# Side-chain edits in a nanobody against a NIPSNAP domain-containing protein

The starting design is a 124-residue nanobody (VHH) that lays all three CDR loops against a surface of helices and strand on its target, a NIPSNAP domain-containing protein. Every structure and outcome here comes from computation, with nothing measured at the bench.

Target sequence: MITCHLRYVIDPYKLAEFEEYARLWIPIVNRMGGTHHGYFLPSEGANNIAIALFSFPSLAAYEDYRTRMASDPECQAAFELDKHNRSIVSYERSFMRPVLG

Starting design: QVQLQESGGGLVQPGGSLRLSCAASGFNFFSYSMSWVRQAPEKGLEWVSTIRDELDITYYKDSVKGRFTVSRDNAKNTLYLQMNSLKPEDAAQYYCARIGWGGYPRNLDALDLRGQGTQVTVSS

Predicted starting complex, target first:
Amino acid sequence: MITCHLRYVIDPYKLAEFEEYARLWIPIVNRMGGTHHGYFLPSEGANNIAIALFSFPSLAAYEDYRTRMASDPECQAAFELDKHNRSIVSYERSFMRPVLG
Amino acid sequence: QVQLQESGGGLVQPGGSLRLSCAASGFNFFSYSMSWVRQAPEKGLEWVSTIRDELDITYYKDSVKGRFTVSRDNAKNTLYLQMNSLKPEDAAQYYCARIGWGGYPRNLDALDLRGQGTQVTVSS
């Protein structure tokens, strides 16, 4: 089991656009062999940082997911949505070993 | 066979423009962030620009901001660098490079594949 951690720097004036983007990805990841643990948007504190977490059985499963994204219409539509909206300023991706209970 | 092939280098006058191309093959180009790096004679390898694997987010070395534009065409598996307002200090061998997953844009140690390069010469 491996967990992908995404840390987003977002435009604080475009939180609604980022939430729209986030809502698209949760079902996509879940149908493509992952387990999405959710998006976490600003509430109290910094107004421009969001986190997403999702897991795959292995890095090989994650690599297969990335390959399938290239031809998946919903993935491509989600990417085009934020290319237009520009809610995401930058992001960092890390892979972590989960400890769950 | 995993491969990166750069082209588009050449001789240009100061203030001129060049467009570099990098053809990728043998891997899922869409899945990787890509960088341009360069090496001038008697100097180390220097990061120039990065474009992320999703969303077309771009990063530039400060000295090239506003003059260089990195872009990608995922349908053609091709990375581009448009270089405008070229200066003598931009003369170098330019390399296309793939960033491994989890790598950061400016981190030269995160590059896991690099082409043979293309030469850019700026005559005074």

Numbering runs sequentially along each chain and follows no antibody scheme. CDR2 forms the middle of the interface. Its L55 sits among target Y21, F79, D82 and I88, while its R52, I57 and Y59 line the target stretch from I88 to Y91. Binder D53 and E54 form salt bridges with target R66 and R93, binder D56 pairs with target K83, and binder R52 also lies near target R93.

In CDR1, F30 rests against target M69, A70 and F79, and the backbone of binder S31 hydrogen-bonds to target R66. CDR3 brings W101 against target Y62, E63, R66 and F95, and its Y104 meets target E92. Each step edits the template, meaning the best design so far, and is judged against it.

1. Once L55I is in the sequence, affinity is predicted to be lower. The leucine nestles among target Y21, F79, D82 and I88, whereas the isoleucine variant cannot be placed reliably. The two residues are equally large and similarly hydrophobic, so the likely difficulty is shape, since isoleucine branches right beside the backbone. The template keeps L55.

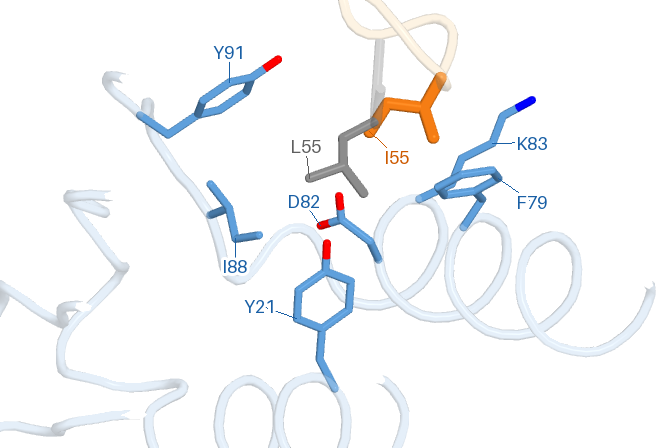
L55I beside target Y21, F79, D82 and I88, with the old side chain in gray, the new one in orange and target residues in blue. Dashes in these pictures mark polar contacts in a single prediction; the text follows the consensus of the predictions, so the two can differ.

2. Binding-wise, the G102Y variant is predicted to be improved. Glycine at this CDR3 position only grazes target R93 and F95. Tyrosine lays its ring against target L59, Y62, E63 and F95 and hydrogen-bonds to E63, apparently covering a surface that glycine cannot reach. Some contacts shift elsewhere, including binder F30 leaving target M69. G102Y enters the template.

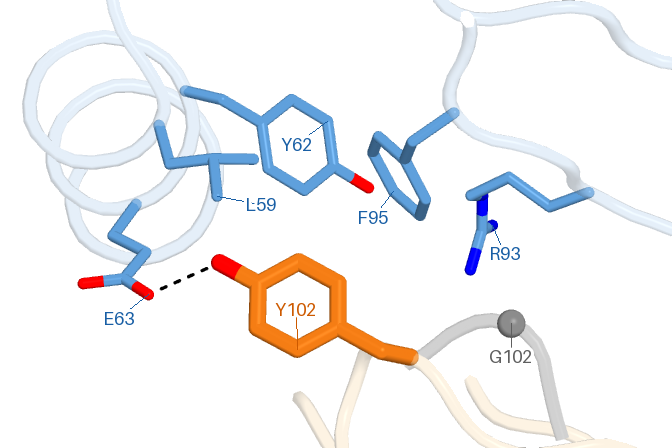
G102Y with target L59, Y62, E63, R93 and F95.

3. What is modeled here is L55W, and it appears to impair binding severely. In the current template, the leucine leans on target Y21 and F79. The tryptophan variant has no dependable docking geometry, plausibly because an indole is too large for the space beside those rings. The edit is dropped.

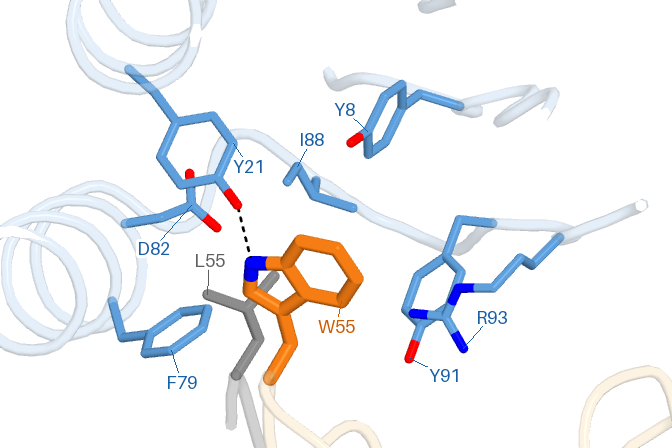
L55W among target Y21, F79, I88, Y91 and their neighbors.

4. With L55Y in the sequence, affinity is expected to be much lower. Leucine's packing against target Y21 and F79 gives way to a complex too uncertain to interpret. Aromatic neighbors do not guarantee room for another ring, and this one also brings a hydroxyl that may be costly to bury. Leucine stays.

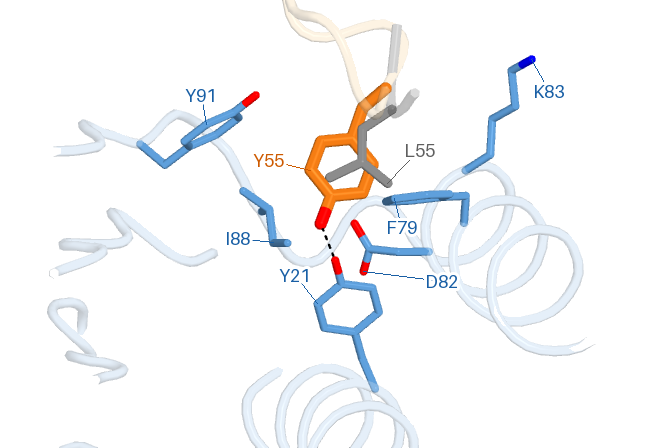
L55Y with target Y21, F79, I88 and Y91.

5. In computed binding, the Y102F variant is impaired. Phenylalanine still touches target L59 and F95, but it loses the hydrogen bond to target E63 and the packing against Y62 and E63. Only the hydroxyl has been removed, which suggests that it both provides a bond and helps seat the ring against the helix. The template keeps Y102.

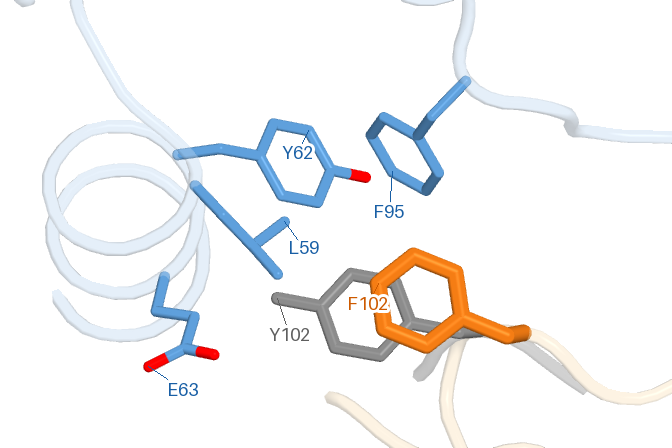
Y102F against target L59, Y62, E63 and F95.

6. The edit modeled next is N28I, and it appears to leave binding about the same. This CDR1 asparagine skims target T67 and A70. Isoleucine makes fuller contact with T67, and binder R52 regains a hydrogen bond to the target Y91 backbone. A small contact at the rim probably buries too little to matter, and N28 is retained.

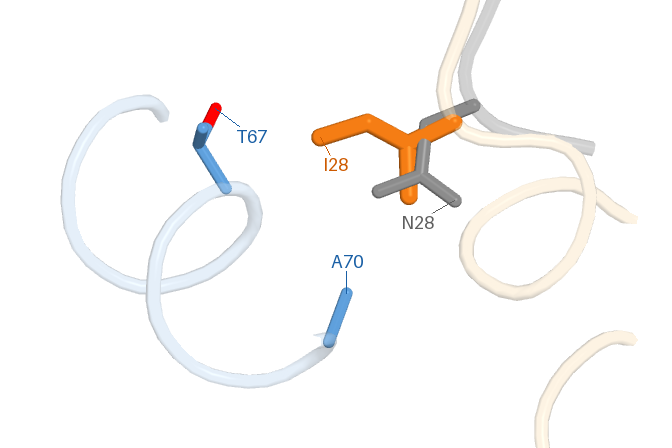
N28I near target T67 and A70.

7. Once F30Y is in place, predicted affinity is essentially unchanged. Phenylalanine lies against target A70, Q76 and F79, while tyrosine only brushes A70. Elsewhere, binder R52 gains a hydrogen bond to the target Y91 backbone, binder D53 loses its bond to that residue, and binder L55 picks up target D82. These shifts may offset one another, though the contacts do not settle it. F30 stays.

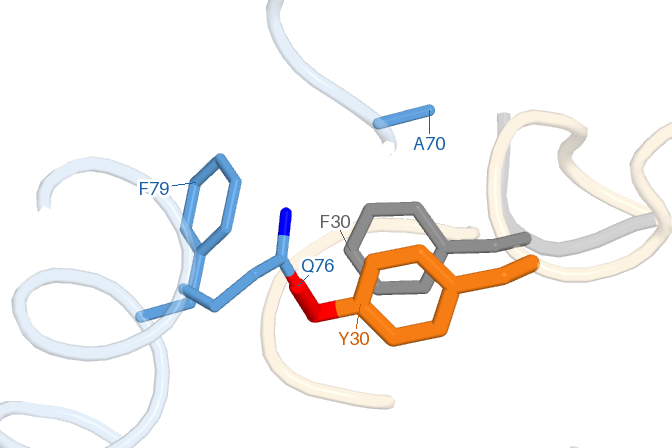
F30Y beside target A70, Q76 and F79.

8. As for binding, the E54Y variant is predicted to be badly impaired. The glutamate forms a salt bridge with target R66, contacts target M69 and F79, and hydrogen-bonds through its backbone to target K83. No trustworthy arrangement emerges with tyrosine. Losing the charge partner for R66 is a likely cause, although added bulk could contribute. The template keeps E54.

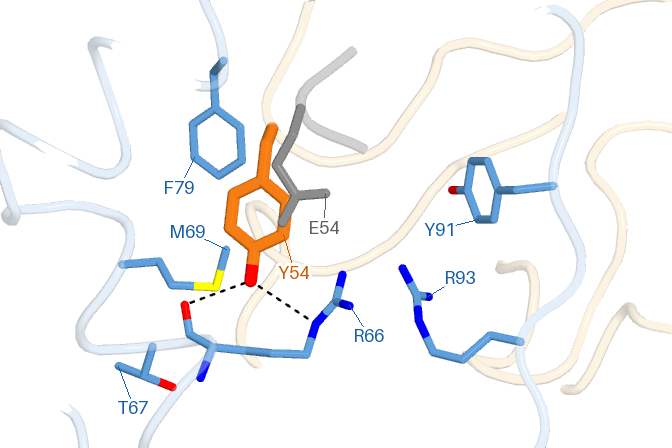
E54Y with target R66, M69, F79 and R93.

9. What is modeled in this case is L55M, and it appears to weaken binding greatly. Methionine retains leucine's contacts with target Y21 and F79 and also reaches I88 and Y91, while binder I57 loses target V89. That hardly explains so large a drop. Ordering a more flexible side chain may cost something, and touching more residues need not mean a better fit. Leucine is retained.

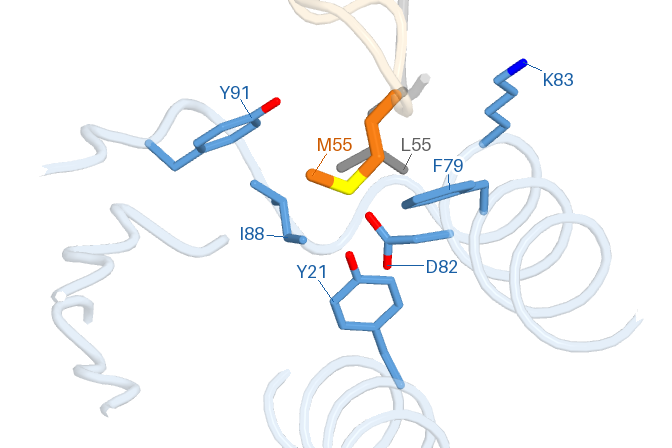
L55M among target Y21, F79, I88 and Y91.

10. Once S31D is in the sequence, affinity is predicted to fall sharply. Serine holds target R66 through a backbone hydrogen bond, and the aspartate variant finds no convincing placement. An acid near an arginine looks attractive, but this carboxylate may instead face the helix around target A70, where it would shed water without gaining a partner. The edit is set aside.

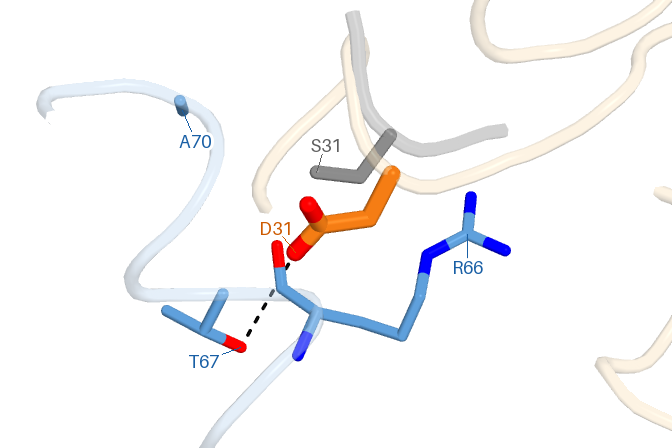
S31D near target R66, T67 and A70.

11. Binding-wise, the S31L variant is improved in the model. Leucine preserves the backbone hydrogen bond to target R66 and adds packing against target A70, whose methyl group suits a nonpolar neighbor. Binder R52 also moves its hydrogen bond from the side chain of target Y91 to the backbone. The new hydrophobic contact is the simplest explanation, and S31L joins G102Y in the template.

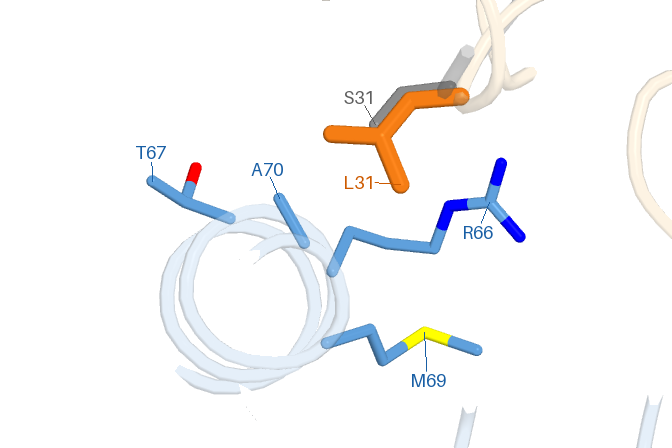
S31L with target R66, T67, M69 and A70.

12. This step models L31A, which appears to impair binding. Alanine loses both the packing on target A70 and the backbone hydrogen bond to target R66, which it now scarcely touches. Binder Y102 also slips off target Y62. Being nonpolar seems insufficient here without the length to reach the helix, so L31 stays.

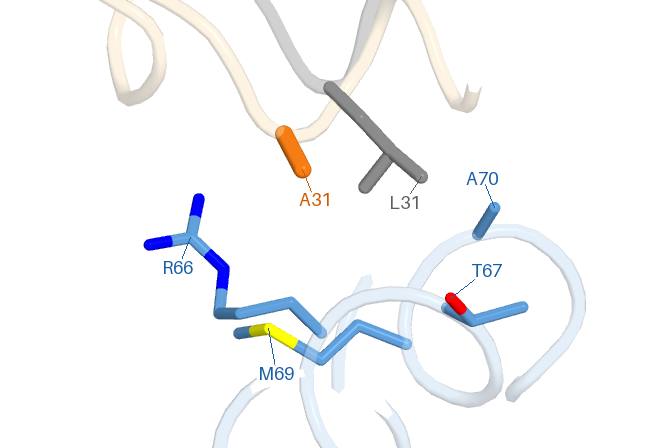
L31A beside target R66, T67, M69 and A70.

13. With Y102G in the sequence, computed affinity is far lower. The contacts with target L59, Y62, E63 and F95 disappear, leaving a glancing approach to target R93. Binder W101 picks up target Y62, but binder L31 loses its hold on target R66 and A70, and binder F30 leaves target Q76. The tyrosine may therefore help steady CDR1 as well, and it remains in the template.

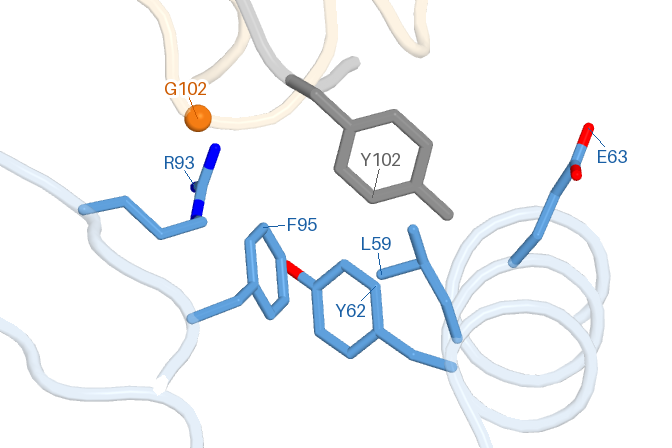
Y102G with target L59, Y62, E63, R93 and F95.

14. In terms of predicted binding, the I57N variant is impaired. Isoleucine lies along target I88, V89, S90 and Y91. Asparagine trades that packing for hydrogen bonds to the backbone of I88 and V89. Such bonds largely replace ones already made with water, so they probably cannot repay the lost hydrophobic burial. I57 is kept.

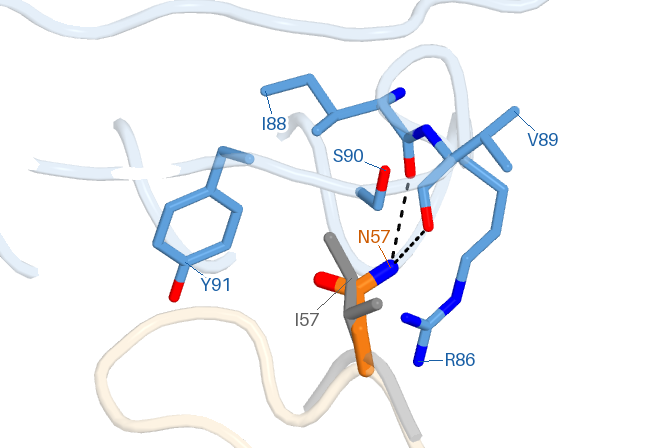
I57N along target I88, V89, S90 and Y91.

15. Here the modeled edit is Y102Q, and it appears to weaken binding. Glutamine makes only slight contact with target F95 and reproduces neither the ring's packing nor its hydrogen bond to target E63. CDR1 shifts too, with F30 exchanging target Q76 and F79 for M69. A flexible polar chain seems a poor substitute for a broad ring, and Y102 stays.

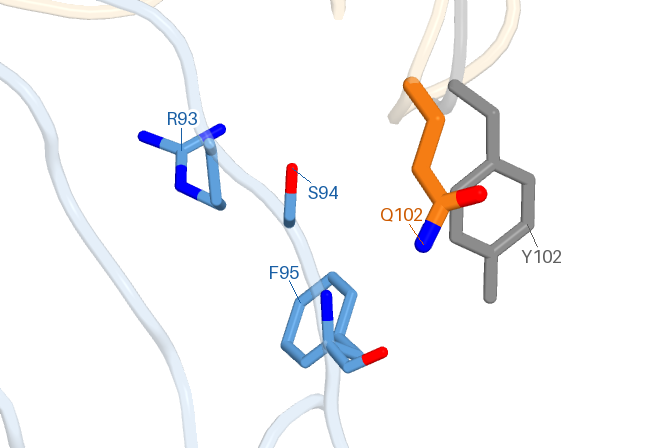
Y102Q near target R93, S94 and F95, with the old binder laid onto the new pose.

16. Once Y59F is in the binder, affinity is expected to be about the same. The ring still rests on target S90, although the hydrogen bond to the target Y91 backbone is gone and binder I57 no longer contacts S90. This hydroxyl looks dispensable, unlike the one on binder Y102, perhaps because water readily takes its place. The template keeps Y59.

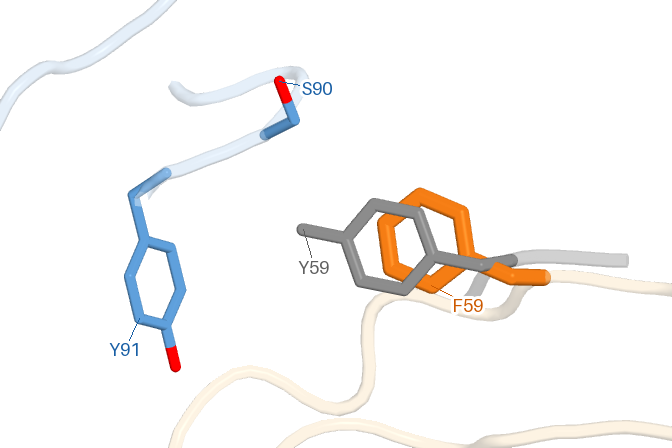
Y59F beside target S90 and Y91.

17. Binding-wise, the W101D variant is computed to be impaired. Tryptophan lies against target E63 and R66, whereas aspartate makes no lasting contact with the target. Binder F30, L31 and Y102 also lose target Q76, A70 and Y62, respectively. Removing the broad indole seems to loosen the fit along the helices, and no salt bridge to R66 forms in compensation. W101 is retained.

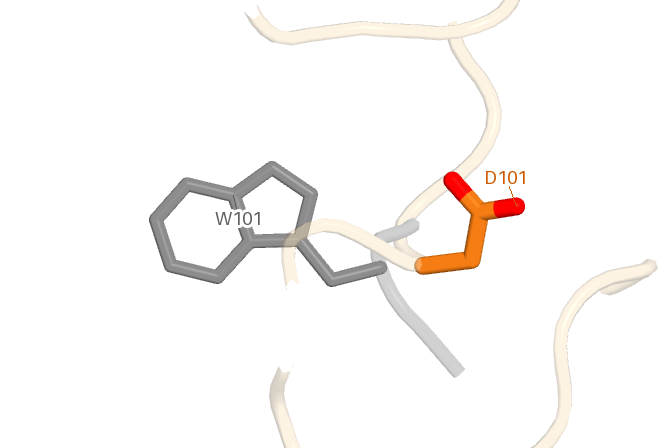
W101D with the old binder laid onto the new pose and no target residue close enough to draw.

18. What is modeled now is L55Y on the template carrying L31, and it appears to impair binding severely. Leucine here contacts target Y21, F79 and I88, and the tyrosine variant again has no reliable placement. The change in CDR1 does not rescue this edit, which points to a local problem of fit. L55 stays.

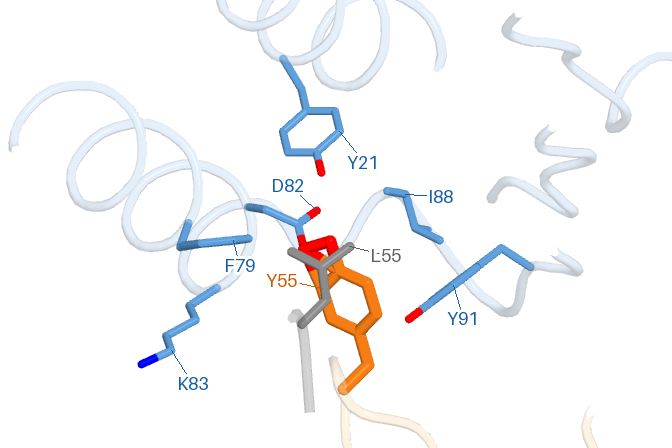
L55Y among target Y21, F79, D82, I88 and Y91.

19. Once R52Q is in the sequence, affinity is predicted to be higher. Arginine packs against target Y91 and hydrogen-bonds to its backbone, but it also holds a positive charge near target R93. Glutamine keeps both interactions without the charge, so relief of repulsion is the likely benefit. Binder D53 gains packing on target Y91 while giving up its salt bridge to target R66. R52Q is carried forward.

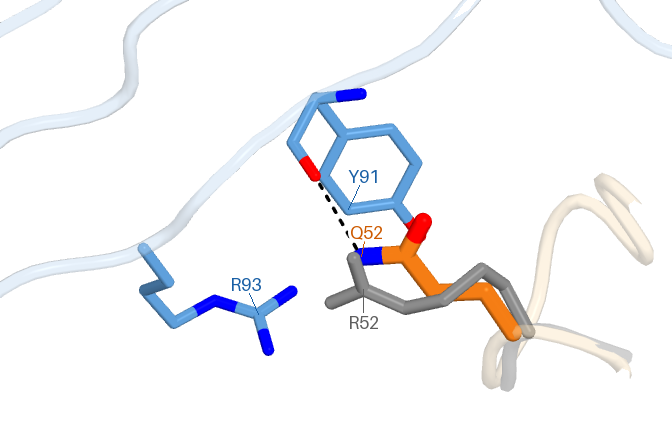
R52Q with target Y91 and R93.

The best design of the series is S31L/R52Q/G102Y. Its predicted binding is far better than that of the starting design, and its interface is modeled with confidence.

Final design: QVQLQESGGGLVQPGGSLRLSCAASGFNFFLYSMSWVRQAPEKGLEWVSTIQDELDITYYKDSVKGRFTVSRDNAKNTLYLQMNSLKPEDAAQYYCARIGWYGYPRNLDALDLRGQGTQVTVSS

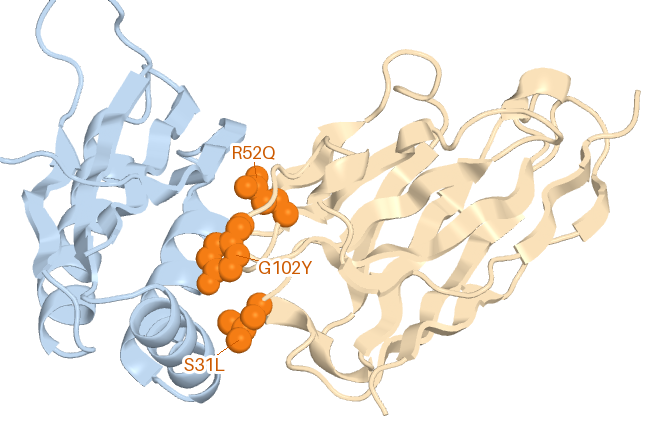
The whole final complex, with the target in pale blue, the binder in pale orange and the side chains that differ from the start as orange spheres.

For this target, the predictions favor a closely fitted CDR2 with substantial side chains supporting it from the other loops. Binder position 55 wants leucine beside target F79: isoleucine does worse, and methionine, tyrosine and tryptophan do far worse. Binder position 57 prefers isoleucine's packing along the strand to asparagine's hydrogen bonds. The favored charge pattern puts binder D53, E54 and D56 opposite target R93, R66 and K83, respectively, although only E54 is tested by an edit. Binder position 52 does better with neutral glutamine, which keeps the hydrogen bond to the target Y91 backbone.

Against the helices, the predictions favor leucine at binder position 31 to reach target A70, tryptophan at 101 to cover target E63 and R66, and tyrosine at 102, with its ring against target L59, Y62 and F95 and its hydroxyl bonded to E63. The binder edits N28I, F30Y and Y59F make little difference. What the predictions argue against is reshaping binder L55, trading E54 for an aromatic ring, putting aspartate at 31 or 101, trimming L31 or Y102, and leaving a positive charge next to target R93.